The target is a response regulator receiver protein from Ktedonobacter.

Target sequence: MPNVYGPEDLTKQSRKTILVVEDDIHVGYFLAQALKEEVSYKVIFATDGLQALRMIRTVLPDLILLDYHLPHMDGFELIDHLRASTESEHIPVILISGNLPERLPKRKNVMYLKKPFELDALLQHVTDLLERSTPA

Starting nanobody, numbered sequentially along its chain: EVQLVESGGGLVQAGGSLRLSCAASGFTVSKYISYWYRQAPGKEREWVAAILRGGSTFYADSVKGRFTISRDNSKNTVYLQMNSLKPEDTAVYYCNVLKFNPRGPSEKYWGQGTQVTVSS

Modelled complex:
Amino acid sequence: MPNVYGPEDLTKQSRKTILVVEDDIHVGYFLAQALKEEVSYKVIFATDGLQALRMIRTVLPDLILLDYHLPHMDGFELIDHLRASTESEHIPVILISGNLPERLPKRKNVMYLKKPFELDALLQHVTDLLERSTPA
Amino acid sequence: EVQLVESGGGLVQAGGSLRLSCAASGFTVSKYISYWYRQAPGKEREWVAAILRGGSTFYADSVKGRFTISRDNSKNTVYLQMNSLKPEDTAVYYCNVLKFNPRGPSEKYWGQGTQVTVSS
């Protein structure tokens, strides 16, 4: 299907999809609305890691914003699940935490962002990862 | 020239109210996300409230139910209504507007700040 409709698909300007995984619904809603309004990306939202994994099976996001502290599994456990499948192993992840470990384990395509962070820094990281533009 | 000018700060007793204003010039404030931040002496600047382009509002836990952010588009002005003030609300309050640019540096506009002092 993509090969038949490649040029038309590009002209339709398919929106990139971001999955936000955050158990605090107010924080998650703020981030989702800010992303939707500031950079015109499609945003889907999950409140725990199991929900996120179920959603990824039906909608493959282009980027995941992921809170480290989630109910039932932490952010590293979720990343490990993603990396175990060839369909999701390449999806970039921004891991957000107020308490990053003293030693951060090496993870492929994972960026770490410490709370508190400024919104423009988050937006720039998202755009850099999704637009593949040369850094300005 | 783009400017944000805060006003409305002052000295107030605990339990009192103040309304802060952030008058914008040189751009249309409703096209962007507007924030209030505050910074107490010796502490990091902390976020207080936000109003999105669509009018949705968000608050830090410490001020929910007491503070209200709003916008008057005809006056190009953002407000922070502060009720039931406590001494821990004492800070310099800053208005901030983010003009995000996905293809280059974002522009952040800050006001000079307005002092709020809440006496016990």

All structures and binding outcomes here are computed predictions, not measurements.

## Trial 1

Q: Is Arg53Lys + Phe100Asn + Lys108His predicted to hold the target more firmly than the parent, our starting nanobody?

A: No, less firmly. In the parent, Arg53 in CDR2 hydrogen-bonds to the backbone of target Glu37. In CDR3, Phe100 packs against target Val39, Leu123 and Gln124, while Lys108 forms salt bridges with Glu118 and Asp120. The variant has no reliable pose, but losing both an aromatic ring and a positive charge plausibly hurts.

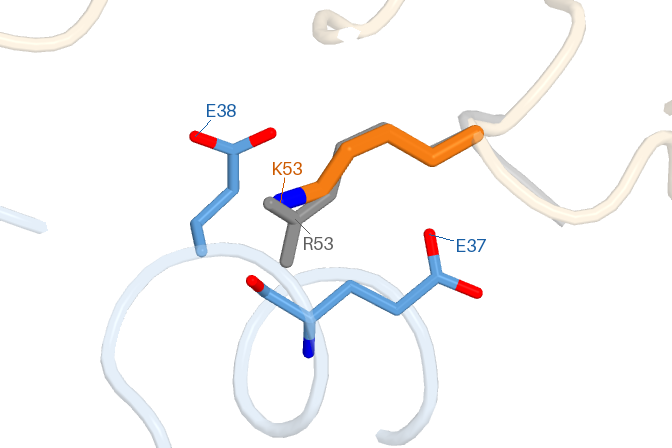
Arg53Lys overlaid on the parent's pose near Glu37 and Glu38, with the old side chain gray, the new orange and target residues blue. The close-ups each come from a single predicted structure, whose polar contacts are dashed; the text goes by what most predictions agree on, which may be fewer bonds.

## Trial 2

Q: If the parent acquires Gly54Asn + Pro102Leu, which way does predicted binding move?

A: Downward. Gly54 grazes target Glu37, and Pro102 rests on target Thr127. Glycine and proline both shape loops, so replacing them may disturb CDR2 and CDR3, though the pose is too uncertain to tell.

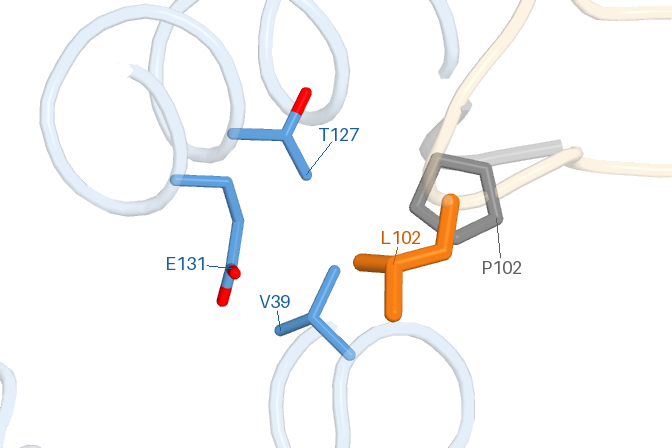
Pro102Leu beside target Val39, Thr127 and Glu131.

## Trial 3

Q: Would Ile33Lys + Phe100Ser lose grip on the target?

A: Yes, its predicted grip loosens. Ile33 in CDR1 packs against target Glu38. Lysine could in principle pair with that acid, but serine gives up Phe100's large hydrophobic surface, and no convincing pose emerges.

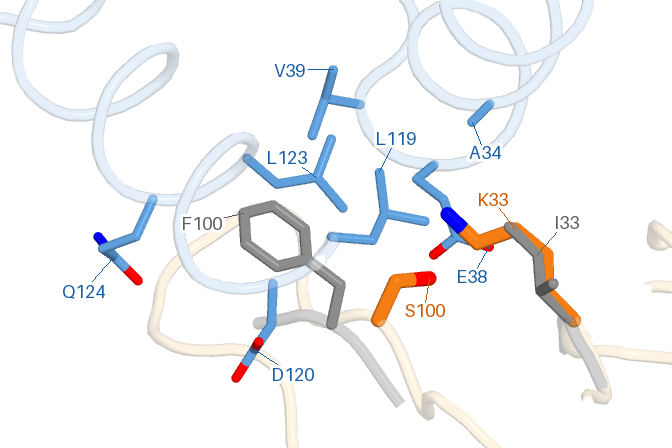
Ile33Lys + Phe100Ser overlaid on the parent's pose near target Glu38, Val39 and Leu123.

## Trial 4

Q: Would ordering Leu52Ile + Leu98Tyr give me a better binder?

A: No, a worse one is predicted. Leu52 lies against target Gln33 and Glu37, and Leu98 against target Asp120. Isoleucine branches nearer the backbone and tyrosine is bulkier, so either might fit poorly; the new contacts are unresolved.

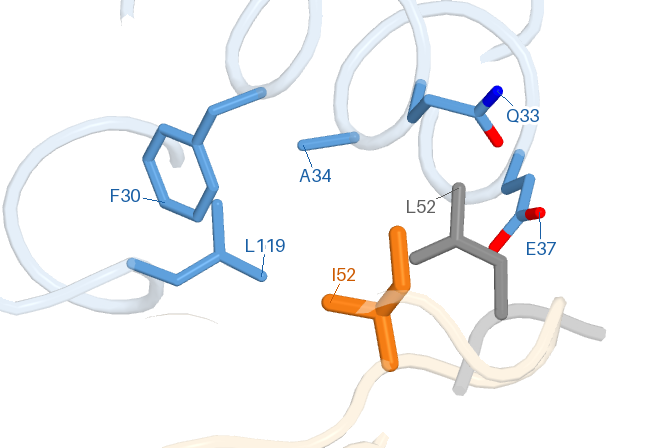
Leu52Ile among target Phe30, Gln33, Ala34 and Glu37.

## Trial 5

Q: Is Ile33Leu + Ser106Tyr expected to bind more or less avidly than the parent?

A: Less avidly. The first change reshapes the side chain on target Glu38, and the second puts a ring where Ser106 only brushes target Asp120 and Gln124. Without a dependable pose, the contacts cannot explain the drop.

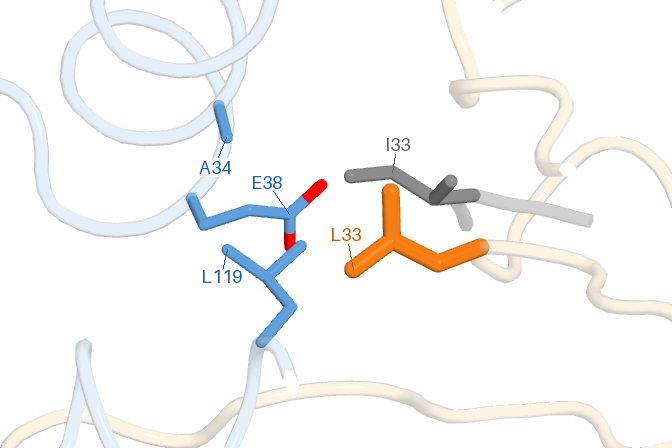
Ile33Leu near target Ala34, Glu38 and Leu119.

## Trial 6

Q: How does Ile33Phe + Phe100Gly + Lys108Gln rank against the parent in predicted binding?

A: Below it. Glycine removes the ring against target Val39 and Leu123, and neutral glutamine cannot form salt bridges with Glu118 and Asp120. Phe33 also adds bulk beside target Glu38. Any of these could account for the uncertain pose.

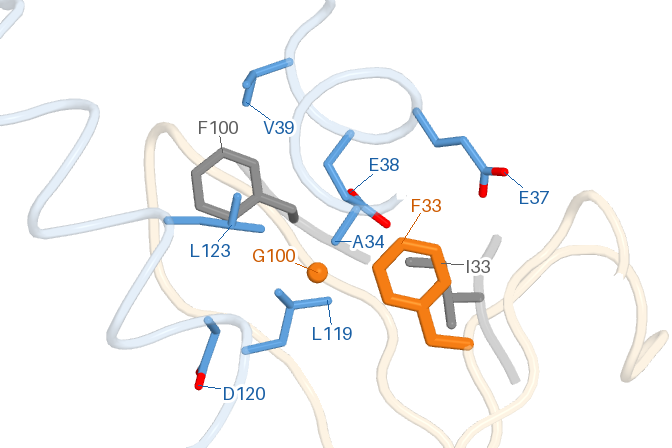
Ile33Phe + Phe100Gly near target Glu38, Val39 and Leu123.

## Trial 7

Q: Does Arg53Tyr + Phe58His + Pro102Ile leave the target more firmly bound?

A: No, less firmly in the prediction. The parent's Phe58 in CDR2 packs against target Tyr29 and Phe30, a patch that may suit polar histidine less well. The binder's contacts with Glu37 and Thr127 are also altered, and no clear pose singles out a cause.

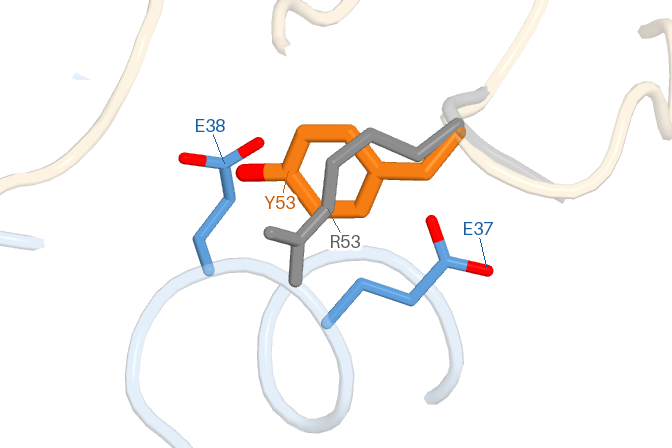
Arg53Tyr overlaid on the parent's pose beside target Glu37 and Glu38.

## Trial 8

Q: Suppose the parent gains Leu52Ile + Phe100Ile: where does computed binding go?

A: Down, with no trustworthy pose. Isoleucine keeps position 100 hydrophobic, but may not cover target Val39, Leu123 and Gln124 as the ring does. Leu52Ile also appears in trial 4's loss, so it is equally suspect.

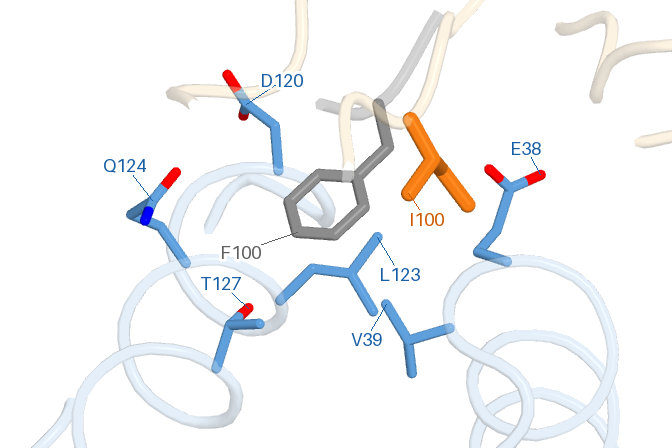
Phe100Ile overlaid on the parent's pose near target Val39, Leu123 and Gln124.

## Trial 9

Q: If Tyr35Trp + Thr57Ile were made, would its grip slip?

A: No, its predicted grip tightens greatly. Tyr35 hardly reaches target Leu119, whereas the larger Trp35 packs against it. Position 57 makes no stable contact before or after, so tryptophan is the likelier contributor, though it is not tested alone. The gain comes despite binder Asp61 now sitting near the like-charged target Asp24. This variant becomes the parent.

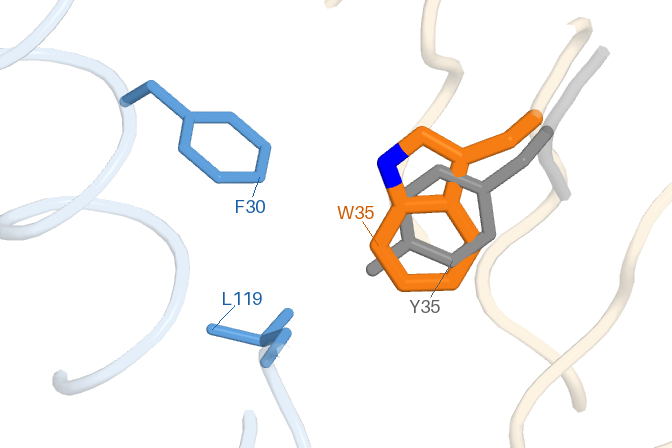
Tyr35Trp beside target Phe30 and Leu119.

## Trial 10

Q: Is Phe58Leu + Pro102Glu a better binder to order than the new parent?

A: No, it is predicted to be far worse. In the parent, Phe58 lies against target Tyr29, Phe30 and Gln33, while Pro102 skims Gln124 and Thr127. The variant finds no credible pose. Glutamate may loosen the loop and brings negative charge to an already acidic surface, but the two changes are not separated.

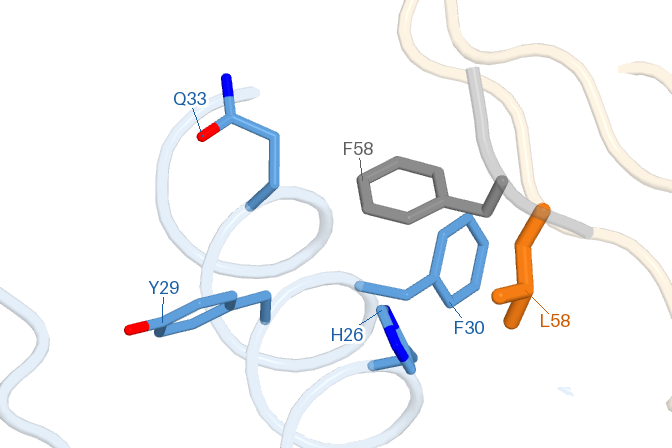
Phe58Leu near target His26, Tyr29, Phe30 and Gln33.

## Trial 11

Q: Does Phe58Ala + Lys99Arg bind less or more avidly than the parent?

A: More avidly, by prediction. Ala58 keeps only the contact with target Phe30, but its neighbors gain: binder Ala50 now packs against Phe30, Leu52 against Ala34, and Ser56 against Gln33. Removing the ring may let CDR2 settle closer to the helix. Position 99 has no lasting target contact as either residue. Both changes carry forward.

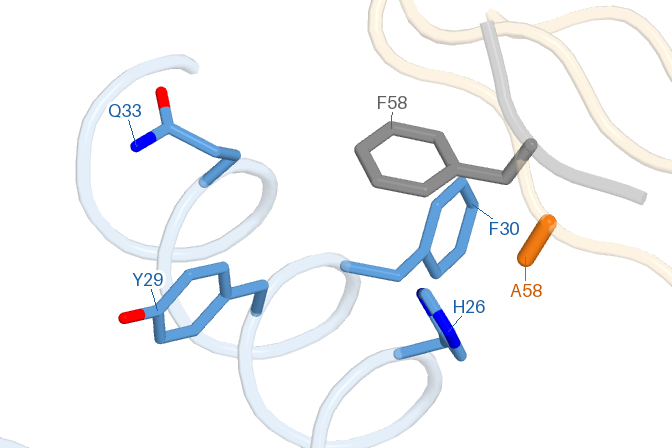
Phe58Ala near target His26, Tyr29, Phe30 and Gln33.

## Trial 12

Q: Where does predicted binding place Leu52Tyr + Arg53Ala + Gly54Trp relative to the parent?

A: Far below it. The parent's Leu52 nestles among target Phe30, Gln33, Ala34 and Glu37. Arg53 and Gly54 both hydrogen-bond to Glu37 through their backbones, and Arg53 also forms a salt bridge with Glu38. Removing that charge and adding two large rings probably disrupts a snug fit, although the variant cannot be placed with confidence.

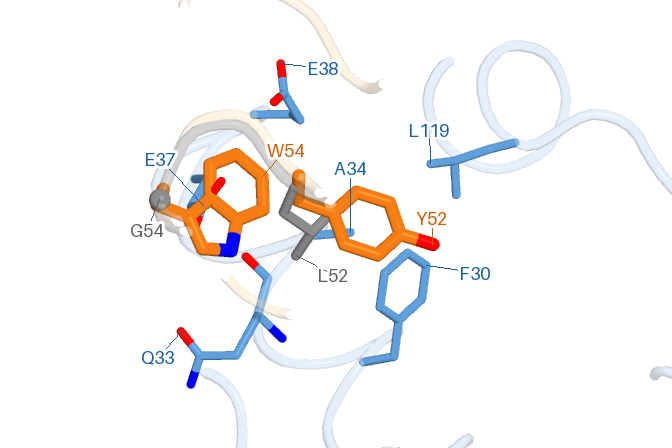
Leu52Tyr + Gly54Trp overlaid on the parent's pose near target Phe30, Gln33, Ala34 and Glu37.

## Trial 13

Q: Is the target expected to be held more firmly with Ser56Trp + Ser106Tyr?

A: No, less firmly. Trp56 packs against target Gln33, as serine already does. Tyr106 adds packing and a hydrogen bond with target Asp120, where serine has no steady contact, but binder Phe100 loses its own contact with Asp120. Tyrosine may be competing with Phe100, though the contacts do not fully explain the loss.

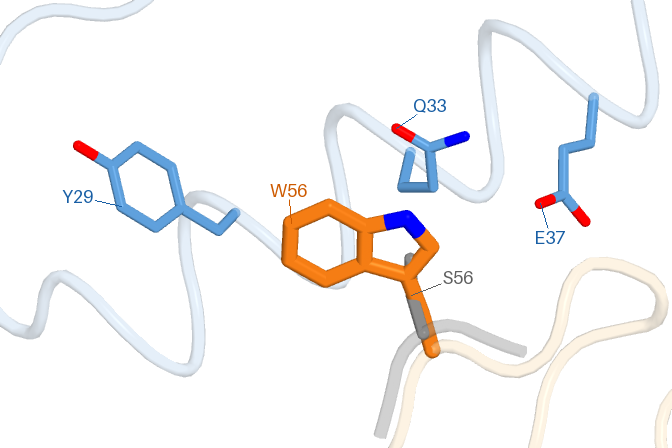
Ser56Trp near target Tyr29, Gln33 and Glu37.

## Trial 14

Q: With Lys31Asp + Ala58Leu + Gly104Ala added, which way does modelled binding shift?

A: Upward. Leu58 reaches target His26 and Val27 as well as Phe30, the only one alanine touches. Positions 31 and 104 make no steady contact before or after. Binder Pro102 gains packing against target Thr127, while binder Lys64 loses a salt bridge with target Asp24.

Leucine's wider reach is a plausible source of the gain, and suggests that Pro102Glu is the greater problem in trial 10, although the parents differ. All three changes carry forward.

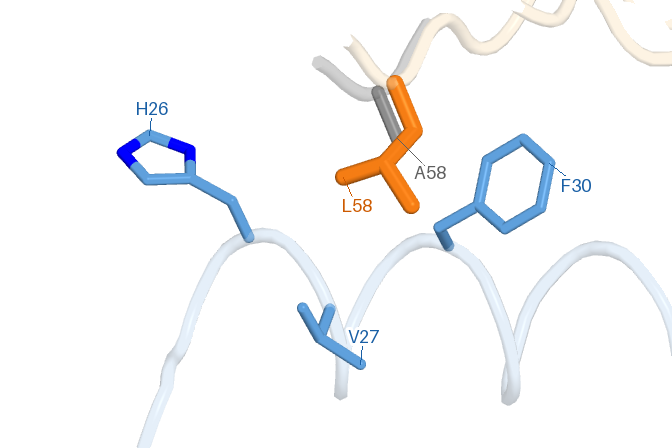
Ala58Leu beside target His26, Val27 and Phe30.

## Trial 15

Q: Would Leu98Tyr + Phe100Gly weaken the parent's grip?

A: Yes, the predicted grip loosens sharply. In the parent, Leu98 rests on target Asp120, and Phe100 spans Val39, Asp120, Leu123 and Gln124. No firm pose results, so a ring at 98 apparently cannot make up for its removal at 100, and may itself be a poor fit.

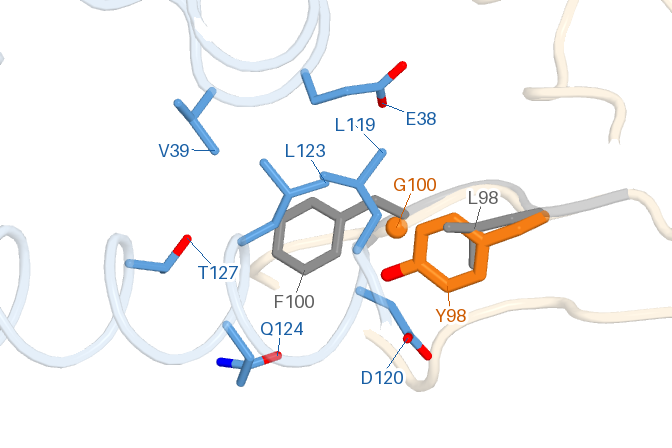
Leu98Tyr + Phe100Gly overlaid on the parent's pose near target Val39, Asp120, Leu123 and Gln124.

## What the target wants

The best design comes from trial 14 and carries Lys31Asp + Tyr35Trp + Thr57Ile + Phe58Leu + Lys99Arg + Gly104Ala. It has a confidently modelled interface and is predicted to bind far better than the start.

Final sequence: EVQLVESGGGLVQAGGSLRLSCAASGFTVSDYISWWYRQAPGKEREWVAAILRGGSILYADSVKGRFTISRDNSKNTVYLQMNSLKPEDTAVYYCNVLRFNPRAPSEKYWGQGTQVTVSS

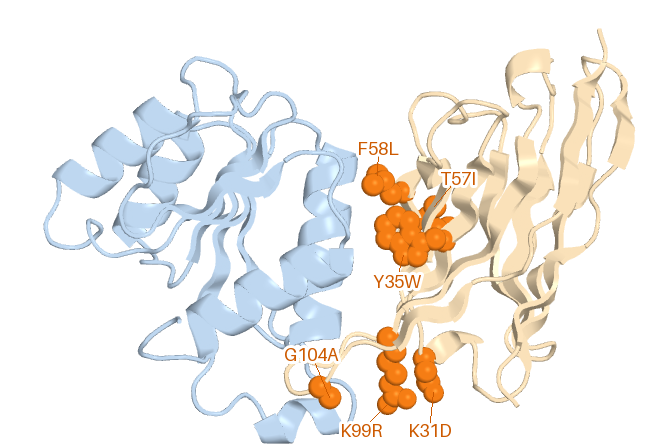
The final complex, with the target pale blue, the binder pale orange and side chains that differ from the start as orange spheres.

The predictions favor hydrophobic side chains fitted to the target's helices: Trp35 on target Leu119, Leu58 on His26, Val27 and Phe30, and Phe100 on Val39 and Leu123. Binder Ile33, Leu98 and Pro102 add packing against Glu38, Asp120 and Thr127, respectively.

They also favor a compact CDR2, with Ala50, Leu52, Gly54 and Ser56 close to the target helix running from Phe30 to Glu37. Positive charges meet the target's acids, with Arg53 at Glu38 and Lys108 at Glu118 and Asp120.

The predictions disfavor combinations that remove those charges, replace Phe100 or Pro102, or put large rings at binder positions 52, 54, 56, 98 or 106. Every trial combines changes, so each preference for a single residue remains an inference.